# Side-chain requirements of a minibinder against a Coriobacteriia helix-turn-helix protein

The site on this DNA-binding helix-turn-helix protein from Coriobacteriia mixes aliphatic and aromatic side chains with charges of both signs, spread across strands, loops and a helical segment. The chemical problem is to cover such a surface without leaving polar groups stripped of water and unpaired.

Target sequence: MSIADNIRALRIKNNLTQEEFGEIAGVSSMAVSQWENSRAVPRMGAVQKISDYFGISKGSIIEDNEMDAFIRPKNAHPIVGSKATLPLRVLGKVHAGTMTDEEVITDEIQVPEKVALSHKHAFVLEVEGDCMDRVIPDGSHVVVDPYAEPHTGSIVVVEDENYCSIMRRYYRGSQSLMLSPDSFNEAHQDVIYKDDEPIKLVGTVVWWQAAEMME

The starting design is a 64-residue minibinder with four helices: SEEEAKREIREALRAINRAESLEENRRGLAMNNRALRKHGAGIRIYFEALDQVGPEELERRRRQ

Co-folded model of the target and the binder:
Amino acid sequence: MSIADNIRALRIKNNLTQEEFGEIAGVSSMAVSQWENSRAVPRMGAVQKISDYFGISKGSIIEDNEMDAFIRPKNAHPIVGSKATLPLRVLGKVHAGTMTDEEVITDEIQVPEKVALSHKHAFVLEVEGDCMDRVIPDGSHVVVDPYAEPHTGSIVVVEDENYCSIMRRYYRGSQSLMLSPDSFNEAHQDVIYKDDEPIKLVGTVVWWQAAEMME
Amino acid sequence: SEEEAKREIREALRAINRAESLEENRRGLAMNNRALRKHGAGIRIYFEALDQVGPEELERRRRQ
């Protein structure tokens, strides 16, 4: 199936007008019509937005692939539902204590294929402690991308001045950086860094999942 | 050894960086996982390998 066929199938299967699909893709309804009639090819920005919204790979939109991954039942809306997973290695822990080279390396975990392929250098850390437990519970696994640039609101892993790895909410000001816990434990405190204070950014958390909570 | 570990991880990272298809990406990730598992490599060794490969890949892309 062509790109035009893939876009049309995706739109119709999800009961969307060309205008509604255009809002998802960040374009006009006319642009969607031109794609479906093979008069234009979507730019990668639009492909990325479609991929993100429906939780399907960009390849599913561009290549002659299956487009049935997110068929909406008549009483439901599309949700990310990838069945494909890939293993990522657990390389250490994020905790209130010390991360060392002598940490025991645990097994691999299965993460959504889209996460692994979108963050090709990412690795996994096991969360130990409660520093972010309003969002990421103790015992969870976090996928950390060392090349993803954080922005205000990102969750990051840093090595602090005591050589401890910590996981925090990142807030960037014009001349300062604040790393803030998001925890039910009120003993955790914000840490503010000036622009001239070094920090060691381990990476940005791009995904997380509970290890064994449902058993 | 650590140097063996870093060498094999660098090879996997180069494969990941140079992949031109989804299948090549999957293969590169599999290579990386095997190298990390084989040597029991932790985050320090991984970052040391990343720090060598990153500048190489940036320079390679600039020449293209």
């Amino acid at each position: 199936m062509s790109i035009a066929d893939n876009i049309r199938a995706l739109r119709i299967k999800n009961n969307l007008t060309q205008e509604e699909f255009g809002e998802i893709a960040g374009v006009s309804s006319m642009a969607v019509s031109q794609w479906e009639n093979s008069r234009a090819v979507p730019r990668m920005g639009a492909v990325q937005k479609i991929s993100d919204y429906f939780g399907i790979s960009k390849g599913s939109i561009i290549e002659d692939n299956e487009m049935d991954a997110f068929i909406r039942p008549k009483n439901a809306h599309p949700i990310v539902g990838s069945k494909a997973t890939l293993p990522l290695r657990v390389l250490g822990k994020v905790h209130a204590g010390t991360m060392t080279d002598e940490e025991v390396i645990t097994d691999e975990i299965q993460v959504p294929e889209k996460v692994a392929l979108s963050h090709k250098h990412a690795f996994v850390l096991e969360v130990e402690g409660d520093c972010m437990d309003r969002v990421i519970p103790d015992g969870s696994h976090v996928v950390v991308d060392p090349y993803a640039e954080p922005h205000t609101g990102s969750i990051v892993v840093v090595e602090d001045e005591n050589y401890c790895s910590i996981m925090r909410r990142y807030y960037r000001g014009s001349q300062s950086l604040m790393l803030s816990p998001d925890s039910f434990n009120e003993a955790h405190q914000d840490v503010i860094y000036k622009d001239d204070e070094p920090i060691k950014l381990v990476g940005t958390v791009v995904w997380w999942q509970a290890a064994e909570m449902m058993e | 050894s650590e140097e063996e570990a870093k060498r094999e991880i660098r090879e996997a990272l180069r494969a990941i960086n140079r992949a031109e298809s989804l299948e090549e990406n999957r293969r590169g990730l599999a290579m990386n996982n095997r190298a990390l598992r084989k040597h029991g490599a932790g985050i320090r060794i991984y970052f040391e390998a990343l720090d060598q490969v990153g500048p190489e890949e940036l320079e390679r892309r600039r020449r293209q």

Each round alters the parent sequence, meaning the best binder so far, and is judged against it. All structures and binding effects are model predictions, and experiments might show something different.

## 1. Arg37→Asp

If Arg37→Asp is made, the binder is predicted to bind the target far worse. In helix 2, Arg37 forms a salt bridge with target Glu108 and lies against target Arg89 despite their like charges. The variant has no reliable bound arrangement. Aspartate probably fails both because it is too short to keep the packing and because it brings negative charge toward Glu108. The parent sequence keeps Arg37.

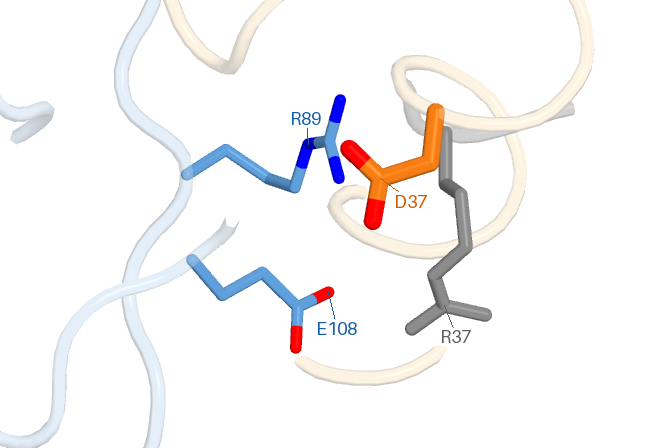
Arg37→Asp is overlaid on the parent pose near target Arg89 and Glu108, with the old side chain gray, the new one orange and target residues blue. In every panel, a dashed line is a polar contact in that particular model; the text counts only contacts that most of the models share.

## 2. Ile16→Arg

Once Ile16→Arg is in the sequence, predicted affinity is far lower. Ile16, in helix 1, rests against target Lys120, whereas the variant cannot be placed on the target with any certainty. Isoleucine can pair with the hydrocarbon stem of a lysine, while arginine may be repelled by its charged tip. The substitution is dropped.

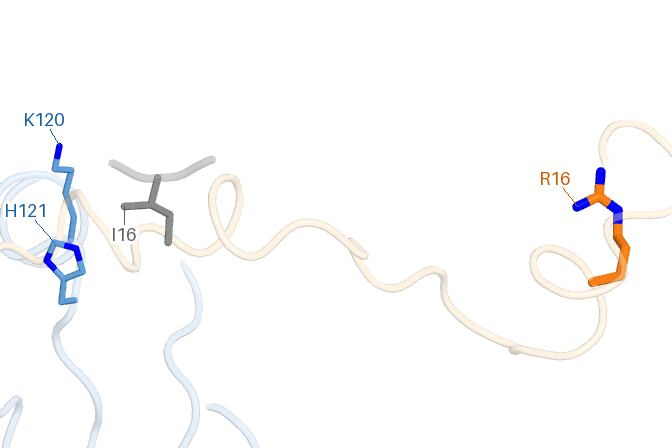
Ile16→Arg is overlaid on the parent pose beside target Lys120 and His121.

## 3. Leu58→Ala

In modelled binding, the Leu58→Ala variant is improved. Neither residue at this helix 4 position makes lasting contact with the target, although binder Leu22 now meets target Leu117. The smaller side chain may let the helices settle differently, but the contacts give no direct explanation. Ala58 enters the parent sequence.

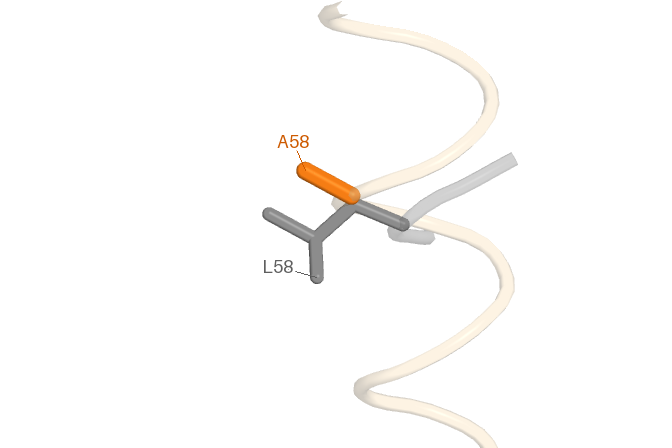
Leu58→Ala is shown with no target residue near enough to draw.

## 4. Asn25→Phe

With Asn25→Phe in place, the binder is predicted to outbind the parent sequence by a wide margin. Asn25, in helix 2, only grazes target Leu117 and Lys120. Phenylalanine packs against both and extends to target Leu86 and Ala116. The pose shifts, bringing binder Leu22 against target Glu113 and binder Arg26 against target Leu86. The likely benefit is a longer side chain that engages a patch asparagine scarcely reaches. Phe25 is carried forward.

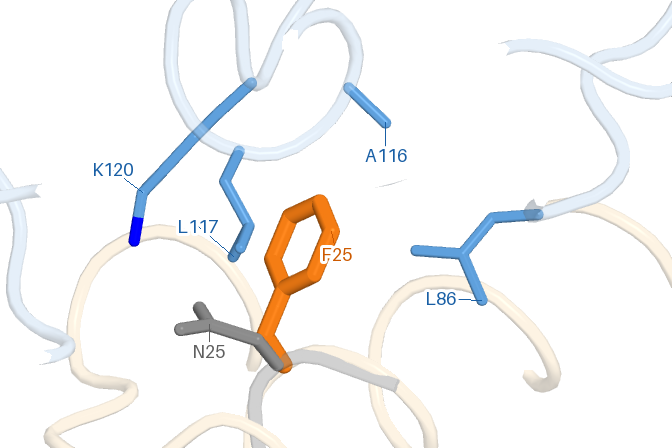
Asn25→Phe is shown with target Leu86, Ala116, Leu117 and Lys120, the old binder overlaid on the new pose.

## 5. Leu50→Phe + Arg62→Asp

If Leu50→Phe + Arg62→Asp is introduced, the binder is expected to bind far worse. Leu50, in helix 3, sits against target His121 and Tyr147, while Arg62, in helix 4, has no stable target partner. The variant yields no dependable complex. A phenyl ring may crowd the leucine's site, but the charge reversal could also contribute, and this round cannot separate them. Both are discarded.

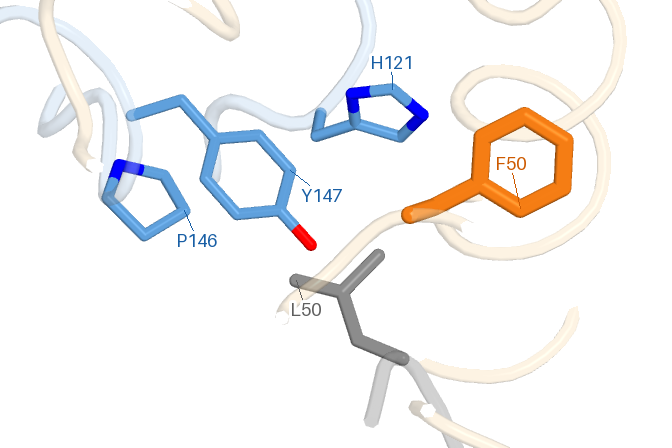
Leu50→Phe is overlaid on the parent pose near target His121, Pro146 and Tyr147.

## 6. Gly42→Ile

Once Gly42→Ile is present, computed affinity falls steeply. Gly42 lies in the loop before helix 3 and just brushes target Leu91. With isoleucine, no well-defined binding mode emerges. The turn may need backbone angles that glycine adopts easily, or it may lack room for a branched side chain. Gly42 stays.

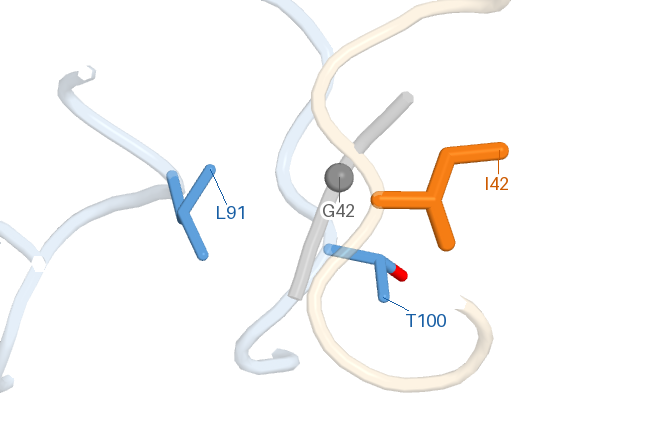
Gly42→Ile is shown with target Leu91 and Thr100.

## 7. Glu57→Tyr

In predicted binding, the Glu57→Tyr variant is essentially unchanged. Glu57, in helix 4, has no persistent target contact in the parent sequence. Tyrosine leans on target Tyr147, and binder Gln64 gains contact with target Leu201, but this added packing apparently brings no net benefit. Glu57 is retained.

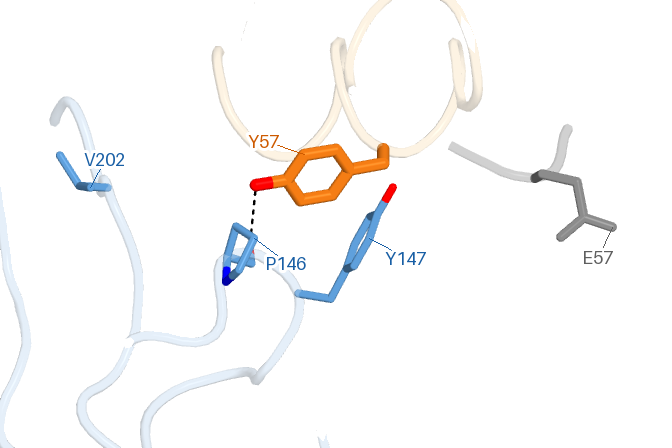
Glu57→Tyr is shown with target Pro146, Tyr147 and Val202, the old binder overlaid on the new pose.

## 8. Asn33→Asp

With Asn33→Asp in place, the modelled binder falls far short of the parent sequence. Asn33, in helix 2, hydrogen-bonds to the backbone of target Pro87 and lies against target Arg89. The variant finds no convincing position on the target. Proline's backbone offers only an acceptor, so the probable cause is that aspartate, although similar in shape, lacks asparagine's donor group. Asn33 remains.

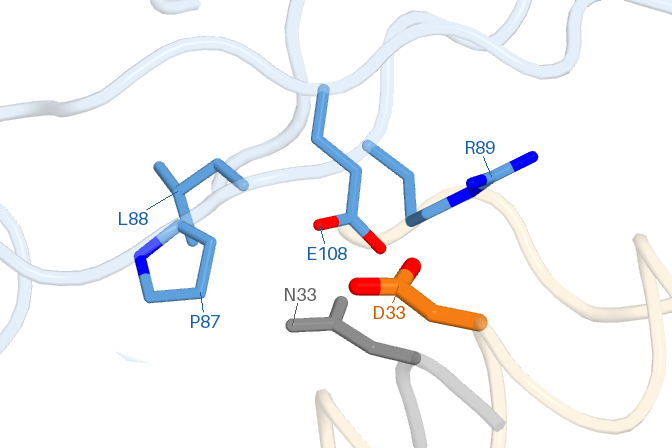
Asn33→Asp is overlaid on the parent pose near target Pro87, Leu88, Arg89 and Glu108.

## 9. Gln64→Thr

If Gln64→Thr is made, the binder is predicted to bind worse. Neither version of the C-terminal residue holds a consistent target contact in this comparison, so the contacts leave the loss unexplained. The parent sequence keeps Gln64.

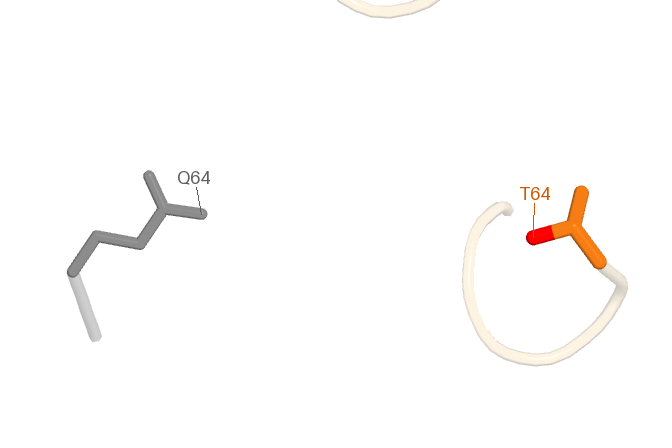
Gln64→Thr is shown with the old binder overlaid on the new pose and no target residue within drawing range.

## 10. Arg37→Tyr

Once Arg37→Tyr is in the sequence, expected affinity is lower. Tyrosine preserves the packing of helix 2 against target Arg89 and removes the close approach of like charges, but it loses the salt bridge to target Glu108. That bridge seems to outweigh any repulsion, and the retained packing may explain why tyrosine costs less than aspartate. Arg37 stays.

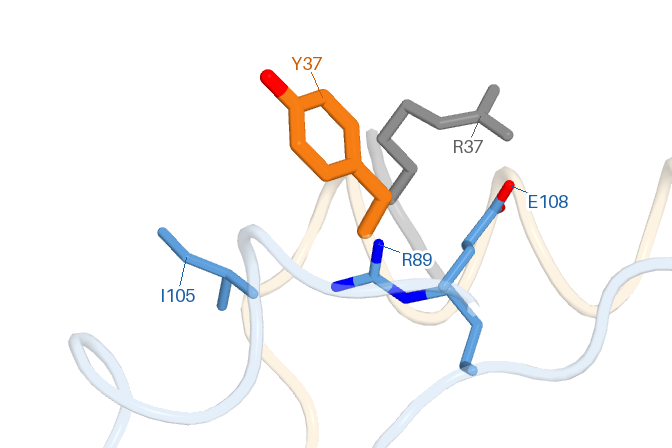
Arg37→Tyr is shown with target Arg89, Ile105 and Glu108.

## 11. Arg61→Leu + Arg62→Lys

In computed binding, the Arg61→Leu + Arg62→Lys variant is about level with the parent sequence. These helix 4 positions engage the target steadily neither before nor after substitution, which is consistent with the neutral result. The pair is not adopted.

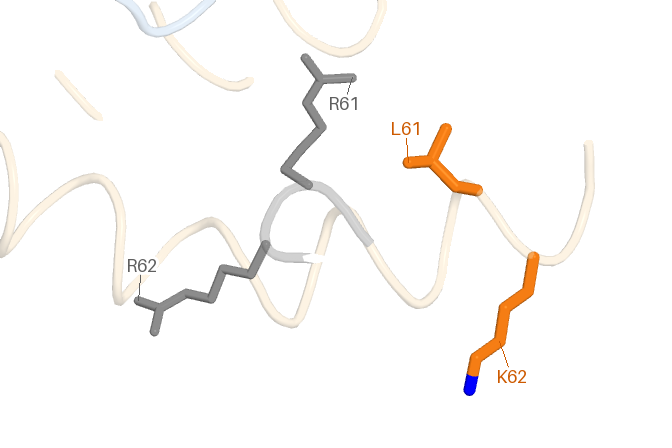
Arg61→Leu + Arg62→Lys is shown with no target residue close enough to include.

## 12. Arg44→His

With Arg44→His in place, the binder is predicted to underperform the parent sequence. Arg44, in helix 3, has no regular target partner, whereas histidine forms a hydrogen bond to target Glu159. The new contact does not account for the decline, which might reflect lost positive charge or histidine's weaker preference for helices. Arg44 is kept.

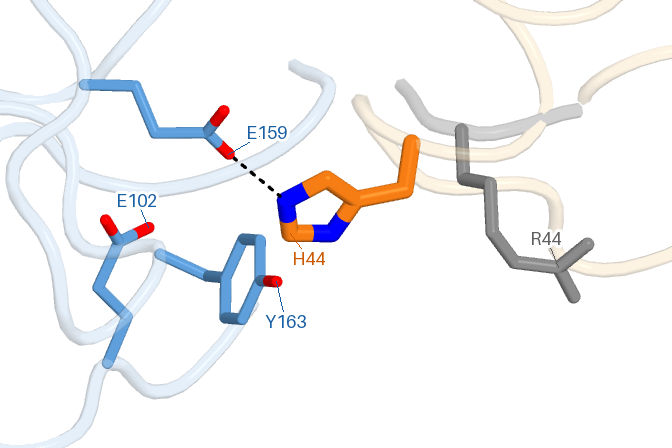
Arg44→His is shown with target Glu102, Glu159 and Tyr163.

## 13. Phe47→Leu + Gly54→Met

If Phe47→Leu + Gly54→Met is introduced, the binder is expected to bind better. In helix 3, Phe47 contacts target Phe123, Pro146 and Val202, of which leucine keeps only Pro146. In the following loop, methionine reaches target His121 and Tyr147, where glycine has no lasting contact.

Elsewhere, binder Asp51 gains a hydrogen bond to target Tyr147, binder Glu57 settles against the same residue, and binder Arg61 meets target Pro146. Fuller coverage of this target loop plausibly explains the gain, although neither substitution can be credited alone. Both enter the parent sequence.

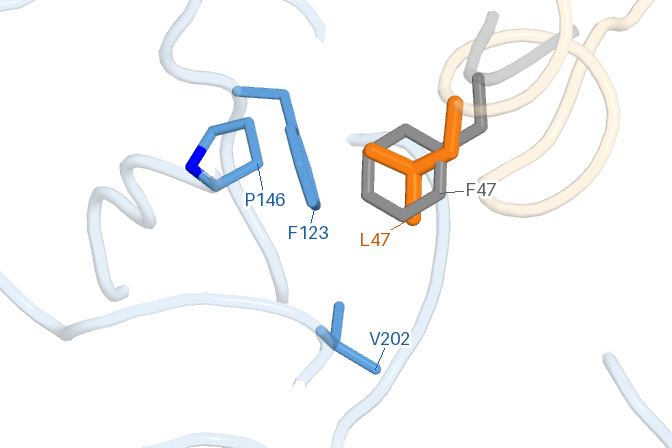
Phe47→Leu is shown with target Phe123, Pro146 and Val202.

## 14. Phe25→Glu + Tyr46→Phe

Once Phe25→Glu + Tyr46→Phe is present, predicted affinity is about the same. In helix 2, Glu25 gives up target Leu86 and Ala116 but still lies against target Leu117 and Lys120, adding a salt bridge to the lysine. In helix 3, Phe46 retains contact with target Leu91 and Phe123 but loses tyrosine's hydrogen bond to the backbone of target His121. Binder Leu22 also parts from target Glu113. The salt bridge may offset these losses, though the separate effects are unresolved. The parent sequence stands.

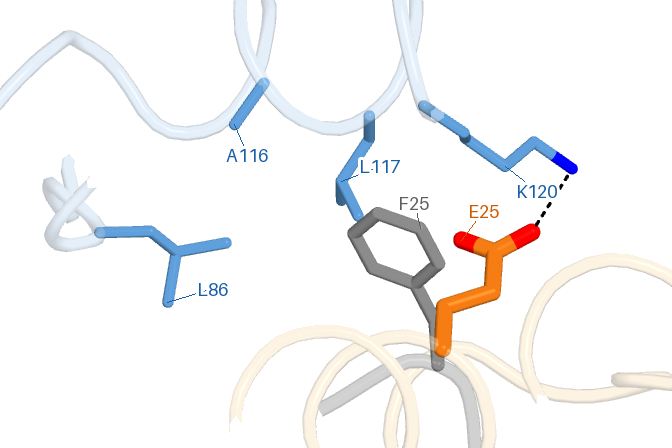
Phe25→Glu is shown with target Leu86, Ala116, Leu117 and Lys120.

## 15. Leu13→Tyr + Asp51→Trp

In modelled binding, the Leu13→Tyr + Asp51→Trp variant is severely impaired. Leu13, in helix 1, only skims target His121, whereas tyrosine presses against target His121 and Tyr147, and binder Ile16 also reaches His121. In helix 3, Trp51 loses aspartate's hydrogen bond to target Tyr147 and finds no stable replacement.

Binder Leu50, Met54 and Arg61 lose contact with target Pro146, His121 and Leu201, respectively. The tyrosine may displace its neighbours, the lost hydrogen bond may loosen the region, or both may occur. Neither substitution is kept.

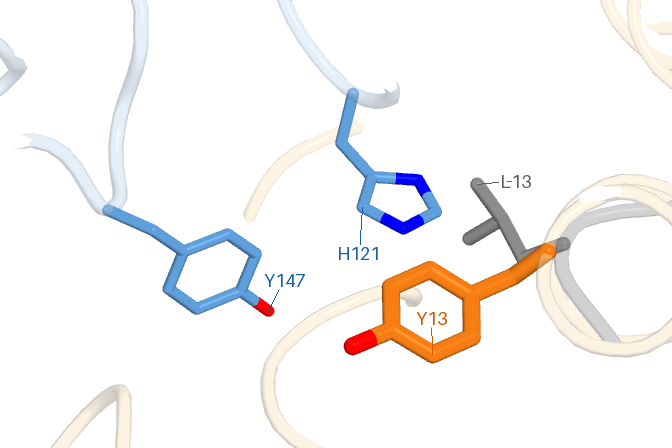
Leu13→Tyr is shown with target His121 and Tyr147.

## The final design and what the target favors

The best design carries Asn25→Phe + Phe47→Leu + Gly54→Met + Leu58→Ala. It has a well-defined modelled interface and is predicted to bind far better than the starting design.

Final sequence: SEEEAKREIREALRAINRAESLEEFRRGLAMNNRALRKHGAGIRIYLEALDQVMPEEAERRRRQ

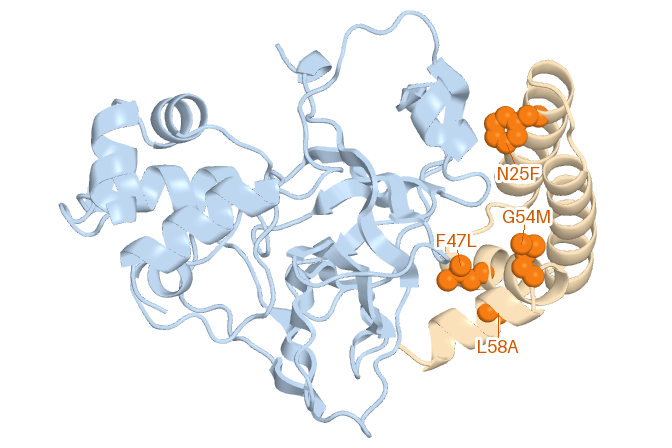
The final complex is shown with the target pale blue, the binder pale orange and side chains that differ from the start as orange spheres.

On binder helix 2, the predictions favor a hydrogen-bond donor such as Asn33 for the backbone of target Pro87, and a long cationic side chain such as Arg37 for target Glu108. Aspartate is strongly disfavored at both positions, despite the nearby target Arg89. Position 25 benefits from reaching target Leu117 and Lys120. Phenylalanine does this, and glutamate appears to be an alternative, at least alongside Phe46.

On helix 3 and the following loop, the favored surface is largely nonpolar. Binder Ile43 and an aromatic residue at 46 cover target Leu91 and Phe123. Binder Leu47, Leu50 and Met54 together cover target His121, Pro146 and Tyr147, supported by a hydrogen bond from binder Asp51.

The predictions also favor keeping binder Gly42, Arg44, Ala58 and Gln64, although contacts explain these preferences poorly. They argue against arginine at 16, near target Lys120, and suggest caution with large aromatics at 13, 50 and 51, each tested only as part of a pair. An added contact does not by itself ensure a predicted gain.